Mutating a nanobody against a glutaredoxin-related protein

The target, a glutaredoxin-related protein from Pseudomonadota: MSKPVLFFANLCPDTAPFVAELARLEVDYESVEIMSSMANFKRFLTLRDQHPAFEQAKGNGYIGIPALLWADEQVVLDIHQLKDIFG

The starting binder, a nanobody (VHH) of 122 residues: QVQLVESGGGLVQAGGSLRLSCAASGLYLLILLKGWFRQAPGKEREFVAAIDTDGIIDYADSVKGRFTISRDNSKNTQYLQMNSLKPEDTAVYYCAAVGIEIGTDRGMRMYWGQGTQVTVSS

Backbone model:
Amino acid sequence: MSKPVLFFANLCPDTAPFVAELARLEVDYESVEIMSSMANFKRFLTLRDQHPAFEQAKGNGYIGIPALLWADEQVVLDIHQLKDIFG
Amino acid sequence: QVQLVESGGGLVQAGGSLRLSCAASGLYLLILLKGWFRQAPGKEREFVAAIDTDGIIDYADSVKGRFTISRDNSKNTQYLQMNSLKPEDTAVYYCAAVGIEIGTDRGMRMYWGQGTQVTVSS
């Protein structure tokens, strides 16, 4: 199975707690910092524009990170769901 | 509050040029990326061009070599120079910014302008 992919930005205040929870759960993931390259940004936007998990974030004006893409199609934005999936 | 205002759209013949401007206003905003998107009738909004804080630029394949993004940070303004325009470029063009409002709960946000119409006739 492909490795989960974490989309995040270093300056986003939600990143540190999300990463800490993934570390606590011993999840191995690919890191995609969306502000470090245009390729990373476009990769994230493609997911964001198509995946329904982002509808609430988009409606509230947020970009929708941190976001964990797992099992190639599942997106987790809520830190409290991580233990249910990986615990 | 953060506002993005586009200008420079209009009607132009194929092969012509237009220059779009986007002025940003609002206090306490750290802008991390600036860009342009467009939406033709009945289509999803598509990426056109972006420039990040380091000056790294990317373009959609459909506009490479014809469009140039630039910025003037002293005026909080970004520009899209559109040359060799084609009827397929007809769309509403939106200025966009990704940034953080400095102050409190600083979730990362995406801001959009109201759009400016570009119409390219044959």

The site has a helical part and a loop part. On the helical side, binder L33, A50, D52 and D58 surround target M38, D58 forms a salt bridge with target K42, and framework F37 and F47 rest on target L45 and K42. On the loop side, CDR3 residues M108 and M110 form backbone hydrogen bonds with target I63 and G61. Binder V98 spans the two, touching target M35, F41 and I63.

Numbering is sequential along each chain and follows no antibody scheme. Every structure and binding effect here is a computational prediction, and none is measured.

Candidate 1. Is R109Y, in CDR3, expected to be affinity-enhancing or affinity-reducing?

Result: Expected to be enhancing, and it becomes the best design so far. Arginine lies against target G61 and Y62 and hydrogen-bonds to the N60 backbone. Tyrosine gives up that bond but keeps the packing, which suggests that an aromatic ring suits this loop surface. Elsewhere, binder M110 gains contact with target I63, while binder I100 eases away from target L11.

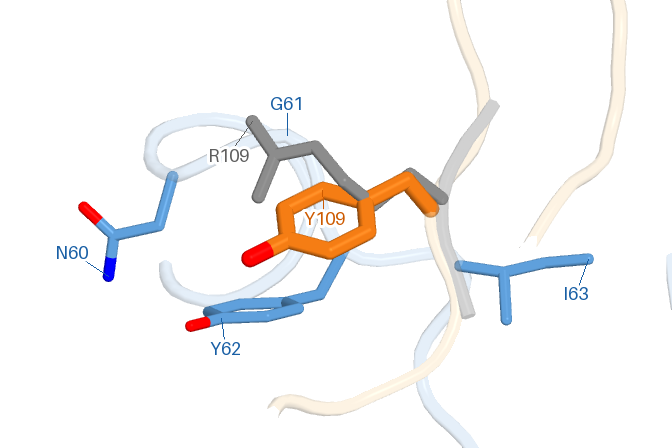
R109Y beside target N60, G61, Y62 and I63, with the old side chain gray, the new one orange and target residues blue. Only one of the repeated predictions is pictured each time, with dashes for its possible hydrogen bonds; some don't hold up in repeat predictions, and the text doesn't count them.

Candidate 2. Is the binder predicted to bind better with M110L?

Result: No, about the same, so M110 stays. Leucine preserves the backbone bond to target G61 and the contact with I63, while trading target L45 for R48. Binder R45 also gains a salt bridge with target D49, without a net benefit.

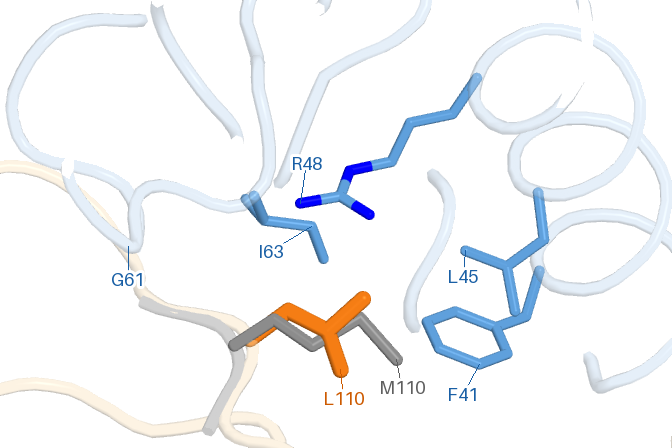
M110L with target F41, L45, R48, G61 and I63.

Candidate 3. Sort Y59G + I100V by prediction: stronger binder, weaker binder, or no change?

Result: A much weaker binder is predicted, and the pair is dropped. Binder Y59 only grazes target K42, as I100 does target L11, and the variant cannot be placed reliably on the target. Such light contacts explain little, though replacing a large ring with glycine may unsettle the nanobody itself.

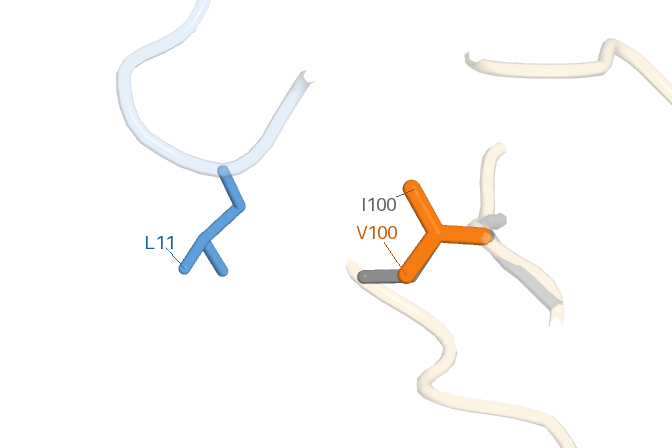
I100V near target L11.

Candidate 4. True or false: is A50M + G107Y modelled to bind less tightly than the best design so far?

Result: False; modelled binding is roughly equal, and neither mutation is kept. Methionine reaches target F41 as well as M38. Tyrosine settles against target Y62, where glycine only skims P13, D14 and Y62. Binder M108 loses target I65, however, which may offset the added packing.

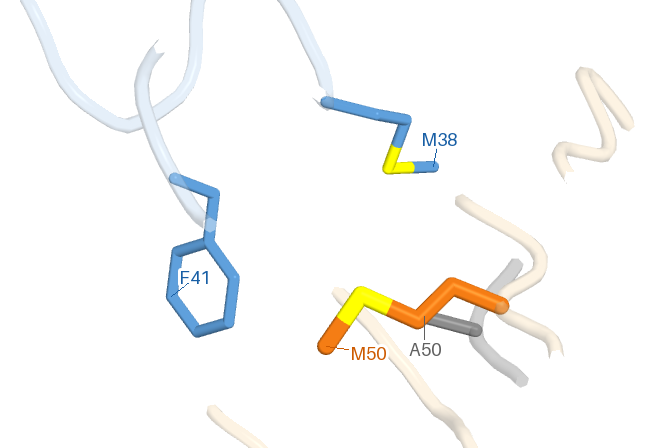
A50M with target M38 and F41.

Candidate 5. Would I51V + D52S tighten or loosen the predicted grip on the target?

Result: Neither, likely, so the pair is set aside. Position 51 stays at the fringe of target M38, and the smaller serine gives up most of the aspartate's contact with that residue. Binder L32 also loses target M35. These contacts appear to be dispensable.

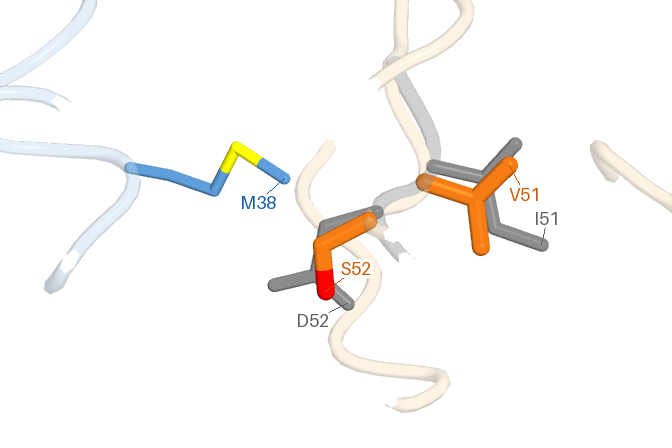
D52S and I51V near target M38.

Candidate 6. Is D58V + V98F expected to enhance or reduce affinity?

Result: Expected to reduce it greatly, and neither is kept. No dependable bound structure emerges. Valine cannot reproduce the D58 salt bridge with target K42, and phenylalanine may be too bulky where V98 fits against target F41 and I63. Either change could be responsible.

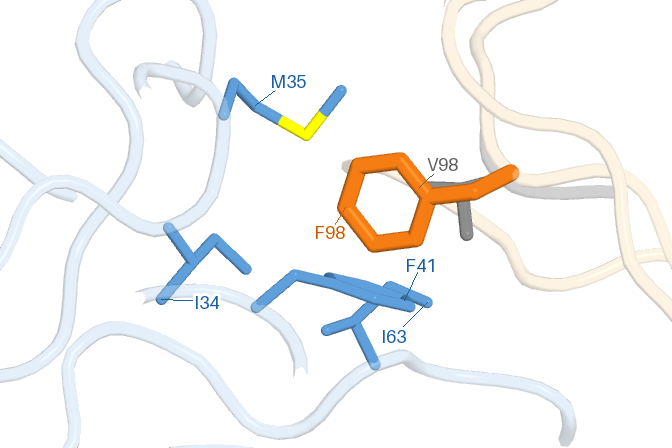
V98F with target I34, M35, F41 and I63.

Candidate 7. Does I56Q + D105W + Y109T give better computed binding?

Result: No, far worse, so the set is discarded. The variant finds no convincing position on the target. Beforehand, binder I56 merely brushes target M38, and D105 brushes target P13 and D14, whereas Y109 lies against target G61 and Y62. Losing that ring is a plausible cause, but so is introducing a bulky tryptophan.

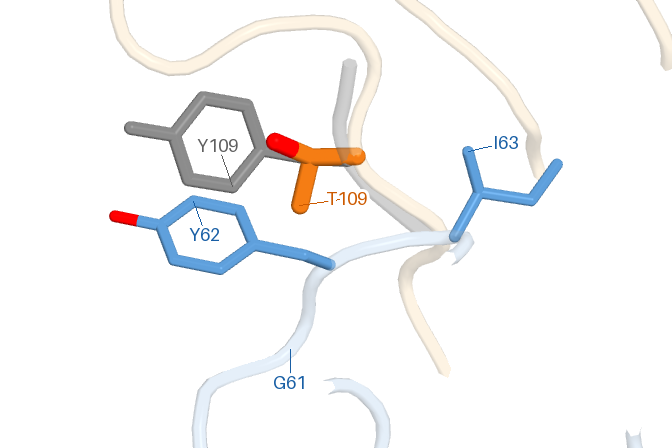
Y109T with target G61, Y62 and I63.

Candidate 8. Which bin fits the prediction for D58Y + V98T + M110V: stronger binder, weaker binder, or no change?

Result: Predicted to be much weaker, and not kept. The bound arrangement is uncertain, so only the old contacts offer clues. Tyrosine removes the charge paired with target K42, threonine brings a hydroxyl to nonpolar target F41 and I63, and valine shortens the side chain reaching target L45 and I63. Their effects cannot be separated.

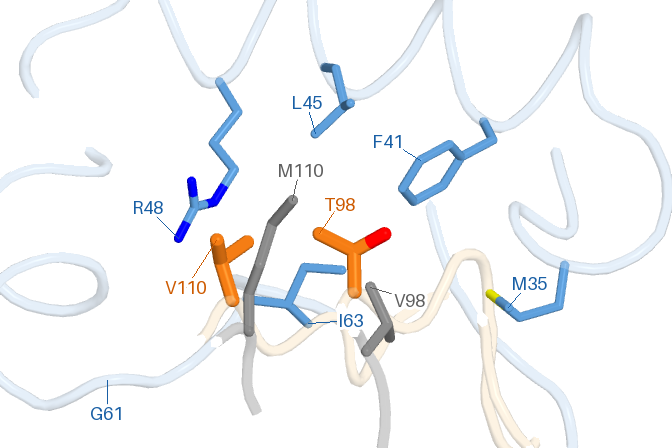
M110V and V98T laid onto the earlier design's pose, with target M35, F41, L45, R48, G61 and I63.

Candidate 9. True or false: is E101A + D105S + M110L predicted to bind less tightly than the best design so far?

Result: False; it is predicted to bind more tightly, and all three carry forward. Position 101 has no lasting target contact either way, and serine loses the aspartate's faint touch on target P13 and D14. L110 retains the bond to target G61 and contact with I63. Elsewhere, binder R45 pairs with target D49, F47 meets target M38, and I100 regains target L11.

M110L alone makes little difference despite the same salt bridge, so the gain probably involves the other mutations. Removing acidic side chains, one near target D14, may ease repulsion.

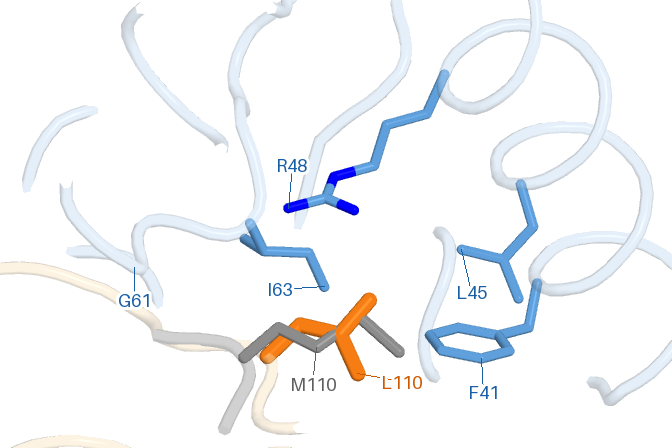
M110L among target F41, L45, R48, G61 and I63.

Candidate 10. Would L110I tighten or loosen the modelled grip?

Result: Loosen it sharply, by prediction, so L110 stays. Both isomers bond to the target G61 backbone and touch I63, but binder R45 now sits near the like charge of target R48. Isoleucine branches at its beta carbon and may fit poorly beside the paired backbones. That reading agrees with methionine and leucine being tolerated, and with beta-branched valine appearing in candidate 8.

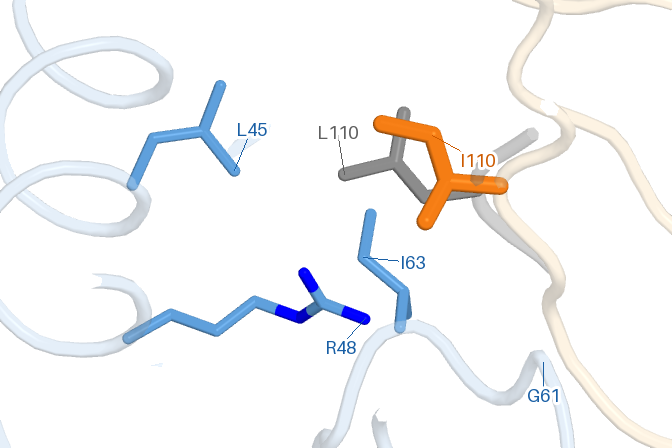
L110I with target L45, R48, G61 and I63.

Candidate 11. Is Y28T + I31P + R106G + G107T expected to be affinity-enhancing or affinity-reducing?

Result: Expected to be reducing, and none is kept. The two CDR1 positions make no consistent target contact before or after. Position 106 swaps a glancing contact with target Y62 for one with P13, and T107 presses against Y62. The contacts do not explain the loss; changing glycines and adding proline may alter the loops' shapes.

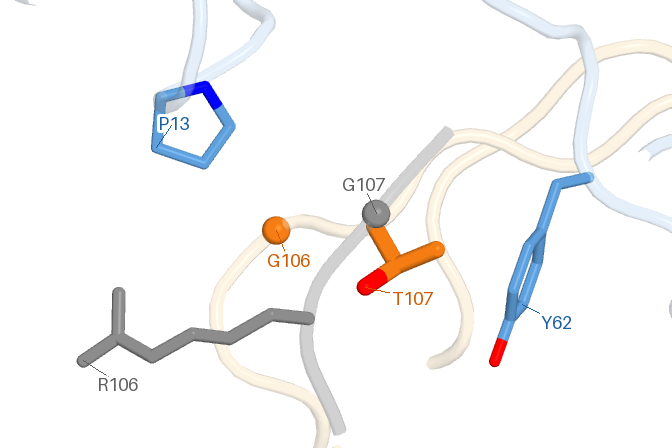
G107T and R106G with target P13 and Y62.

Candidate 12. Is the binder predicted to bind better with I57L + I102L?

Result: Yes, better, and both join the best design so far. Neither position engages the target steadily with either side chain, but binder R106 now rests against target P13. An indirect adjustment of CDR3 is possible, though neither mutation can be credited alone.

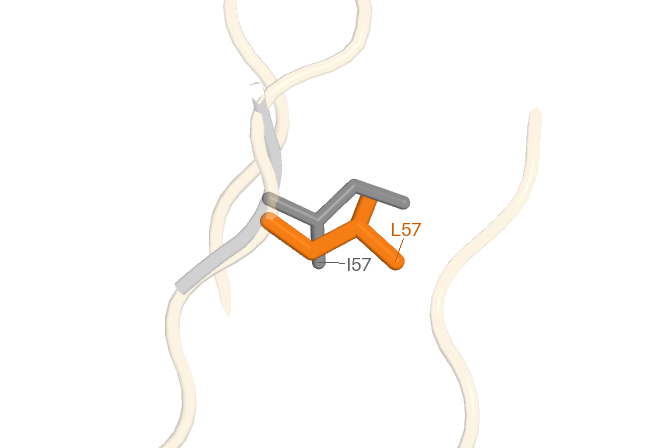
I57L, with no target residue close enough to be drawn.

Candidate 13. Where does the prediction put L30R + I56T + G107T: stronger binder, weaker binder, or no change?

Result: A weaker binder is predicted, and the set is dropped. Positions 30 and 56 remain without stable target contacts. T107 again leans on target Y62, while binder Y109 loses a hydrogen bond that it makes to Y62 in the best design so far. Threonine may disturb its neighbours, although it is never tested alone.

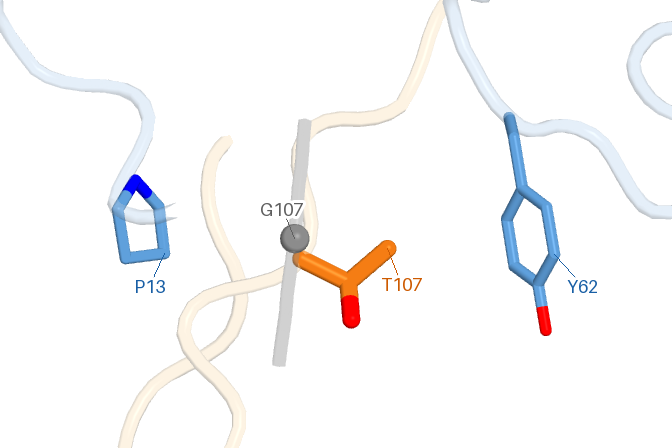
G107T with target P13 and Y62.

Candidate 14. True or false: is A50V + S105N + R106L + G107R computed to bind less tightly than the best design so far?

Result: True, computed binding is far weaker, and none is kept. Position 50 still touches target M38, while 105 loses a marginal contact with target Y62. Leucine at 106 scarcely reaches target P13, and as R107 moves against target Y62, the hydrogen bond from binder Y109 again disappears. Disruption of this CDR3 stretch is a reasonable inference.

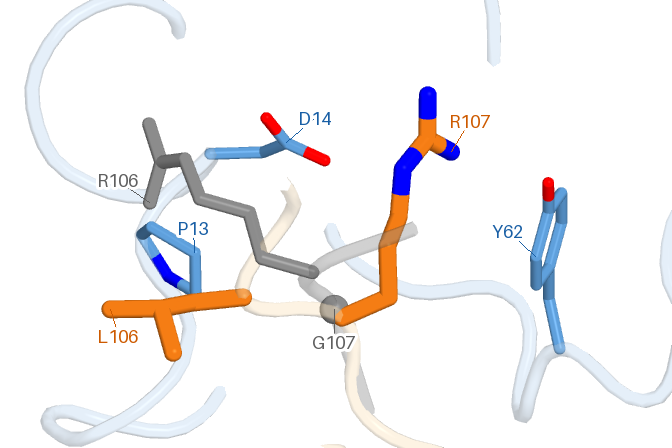
R106L and G107R with target P13, D14 and Y62.

Candidate 15. Would L102I + G103T + S105D + Y109R be expected to tighten or loosen the grip?

Result: Expected to loosen it greatly, so the set is discarded. Positions 102 and 103 still lack steady contacts. D105 gains packing and a hydrogen bond with target Y62, and R109 keeps the tyrosine's contacts while restoring the bond to target N60. Binder R106, however, loses target P13. Three mutations reverse earlier accepted changes, and the extra hydrogen bonds apparently do not compensate.

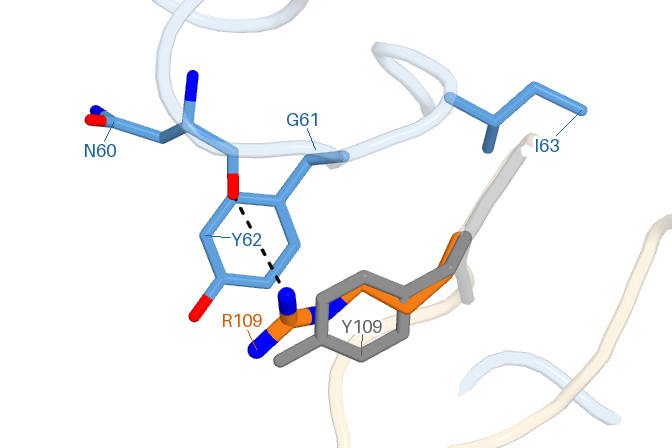
Y109R with target N60, G61, Y62 and I63.

Candidate 16. Is T53S + D54G + L57I + D58E, all in CDR2, expected to enhance or reduce affinity?

Result: Expected to enhance it, and all four are kept. Positions 53, 54 and 57 have no persistent target contact before or after. Glutamate at 58 lies against target M38 just as aspartate does, and neither forms a salt bridge with target K42 at this stage. The contacts leave the gain unexplained.

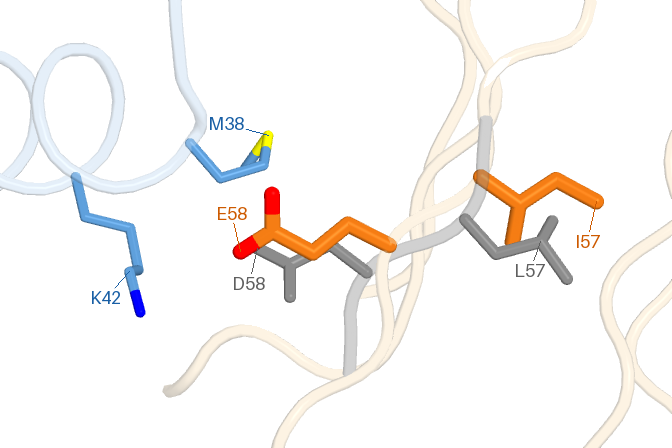
D58E and L57I with target M38 and K42.

Candidate 16 is the best design overall, with far better predicted binding than the start and a confidently modelled interface. With position 57 back to isoleucine, it carries T53S + D54G + D58E + E101A + I102L + D105S + R109Y + M110L.

Its sequence: QVQLVESGGGLVQAGGSLRLSCAASGLYLLILLKGWFRQAPGKEREFVAAIDSGGIIEYADSVKGRFTISRDNSKNTQYLQMNSLKPEDTAVYYCAAVGIALGTSRGMYLYWGQGTQVTVSS

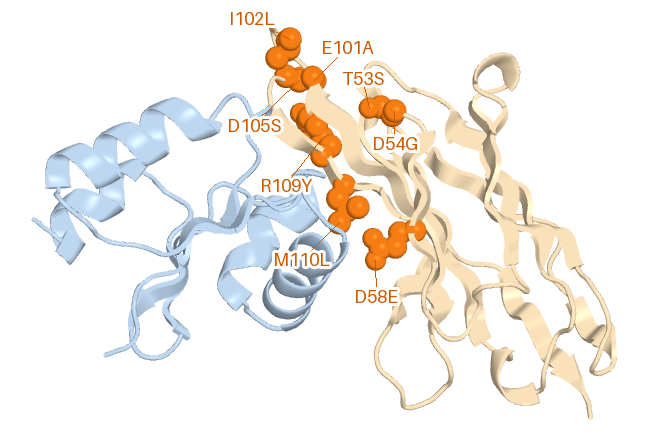
The whole final complex, with the target pale blue, the binder pale orange and side chains that differ from the start as orange spheres.

The predictions favor a CDR3 that bonds through its backbone at 108 and 110 to target I63 and G61. Binder M108 nestles among target A9, C12, M35, I63 and I65. Tyrosine is preferred to arginine at 109, against target G61 and Y62, and leucine or methionine suits 110. Binder R106 ends up bonded to the target P13 backbone and paired with D14.

Around this core, the favored design places nonpolar L33 and V98 on target M35 and F41, I100 on target L11 and P13, F37 on target L45, and F47 on target M38 and K42. It keeps an acidic residue at 58 beside target M38 and pairs binder R45 with target D49. Several of these positions are never varied, so their preferences remain untested.

The predictions argue most directly against isoleucine at 110, and probably against beta-branching there generally. Evidence from combined mutations also cautions against a bulky or polar residue at 98, an uncharged one at 58, and the loss of Y59 or R106. No candidate that enlarges G107 improves predicted binding, despite the added contact with target Y62.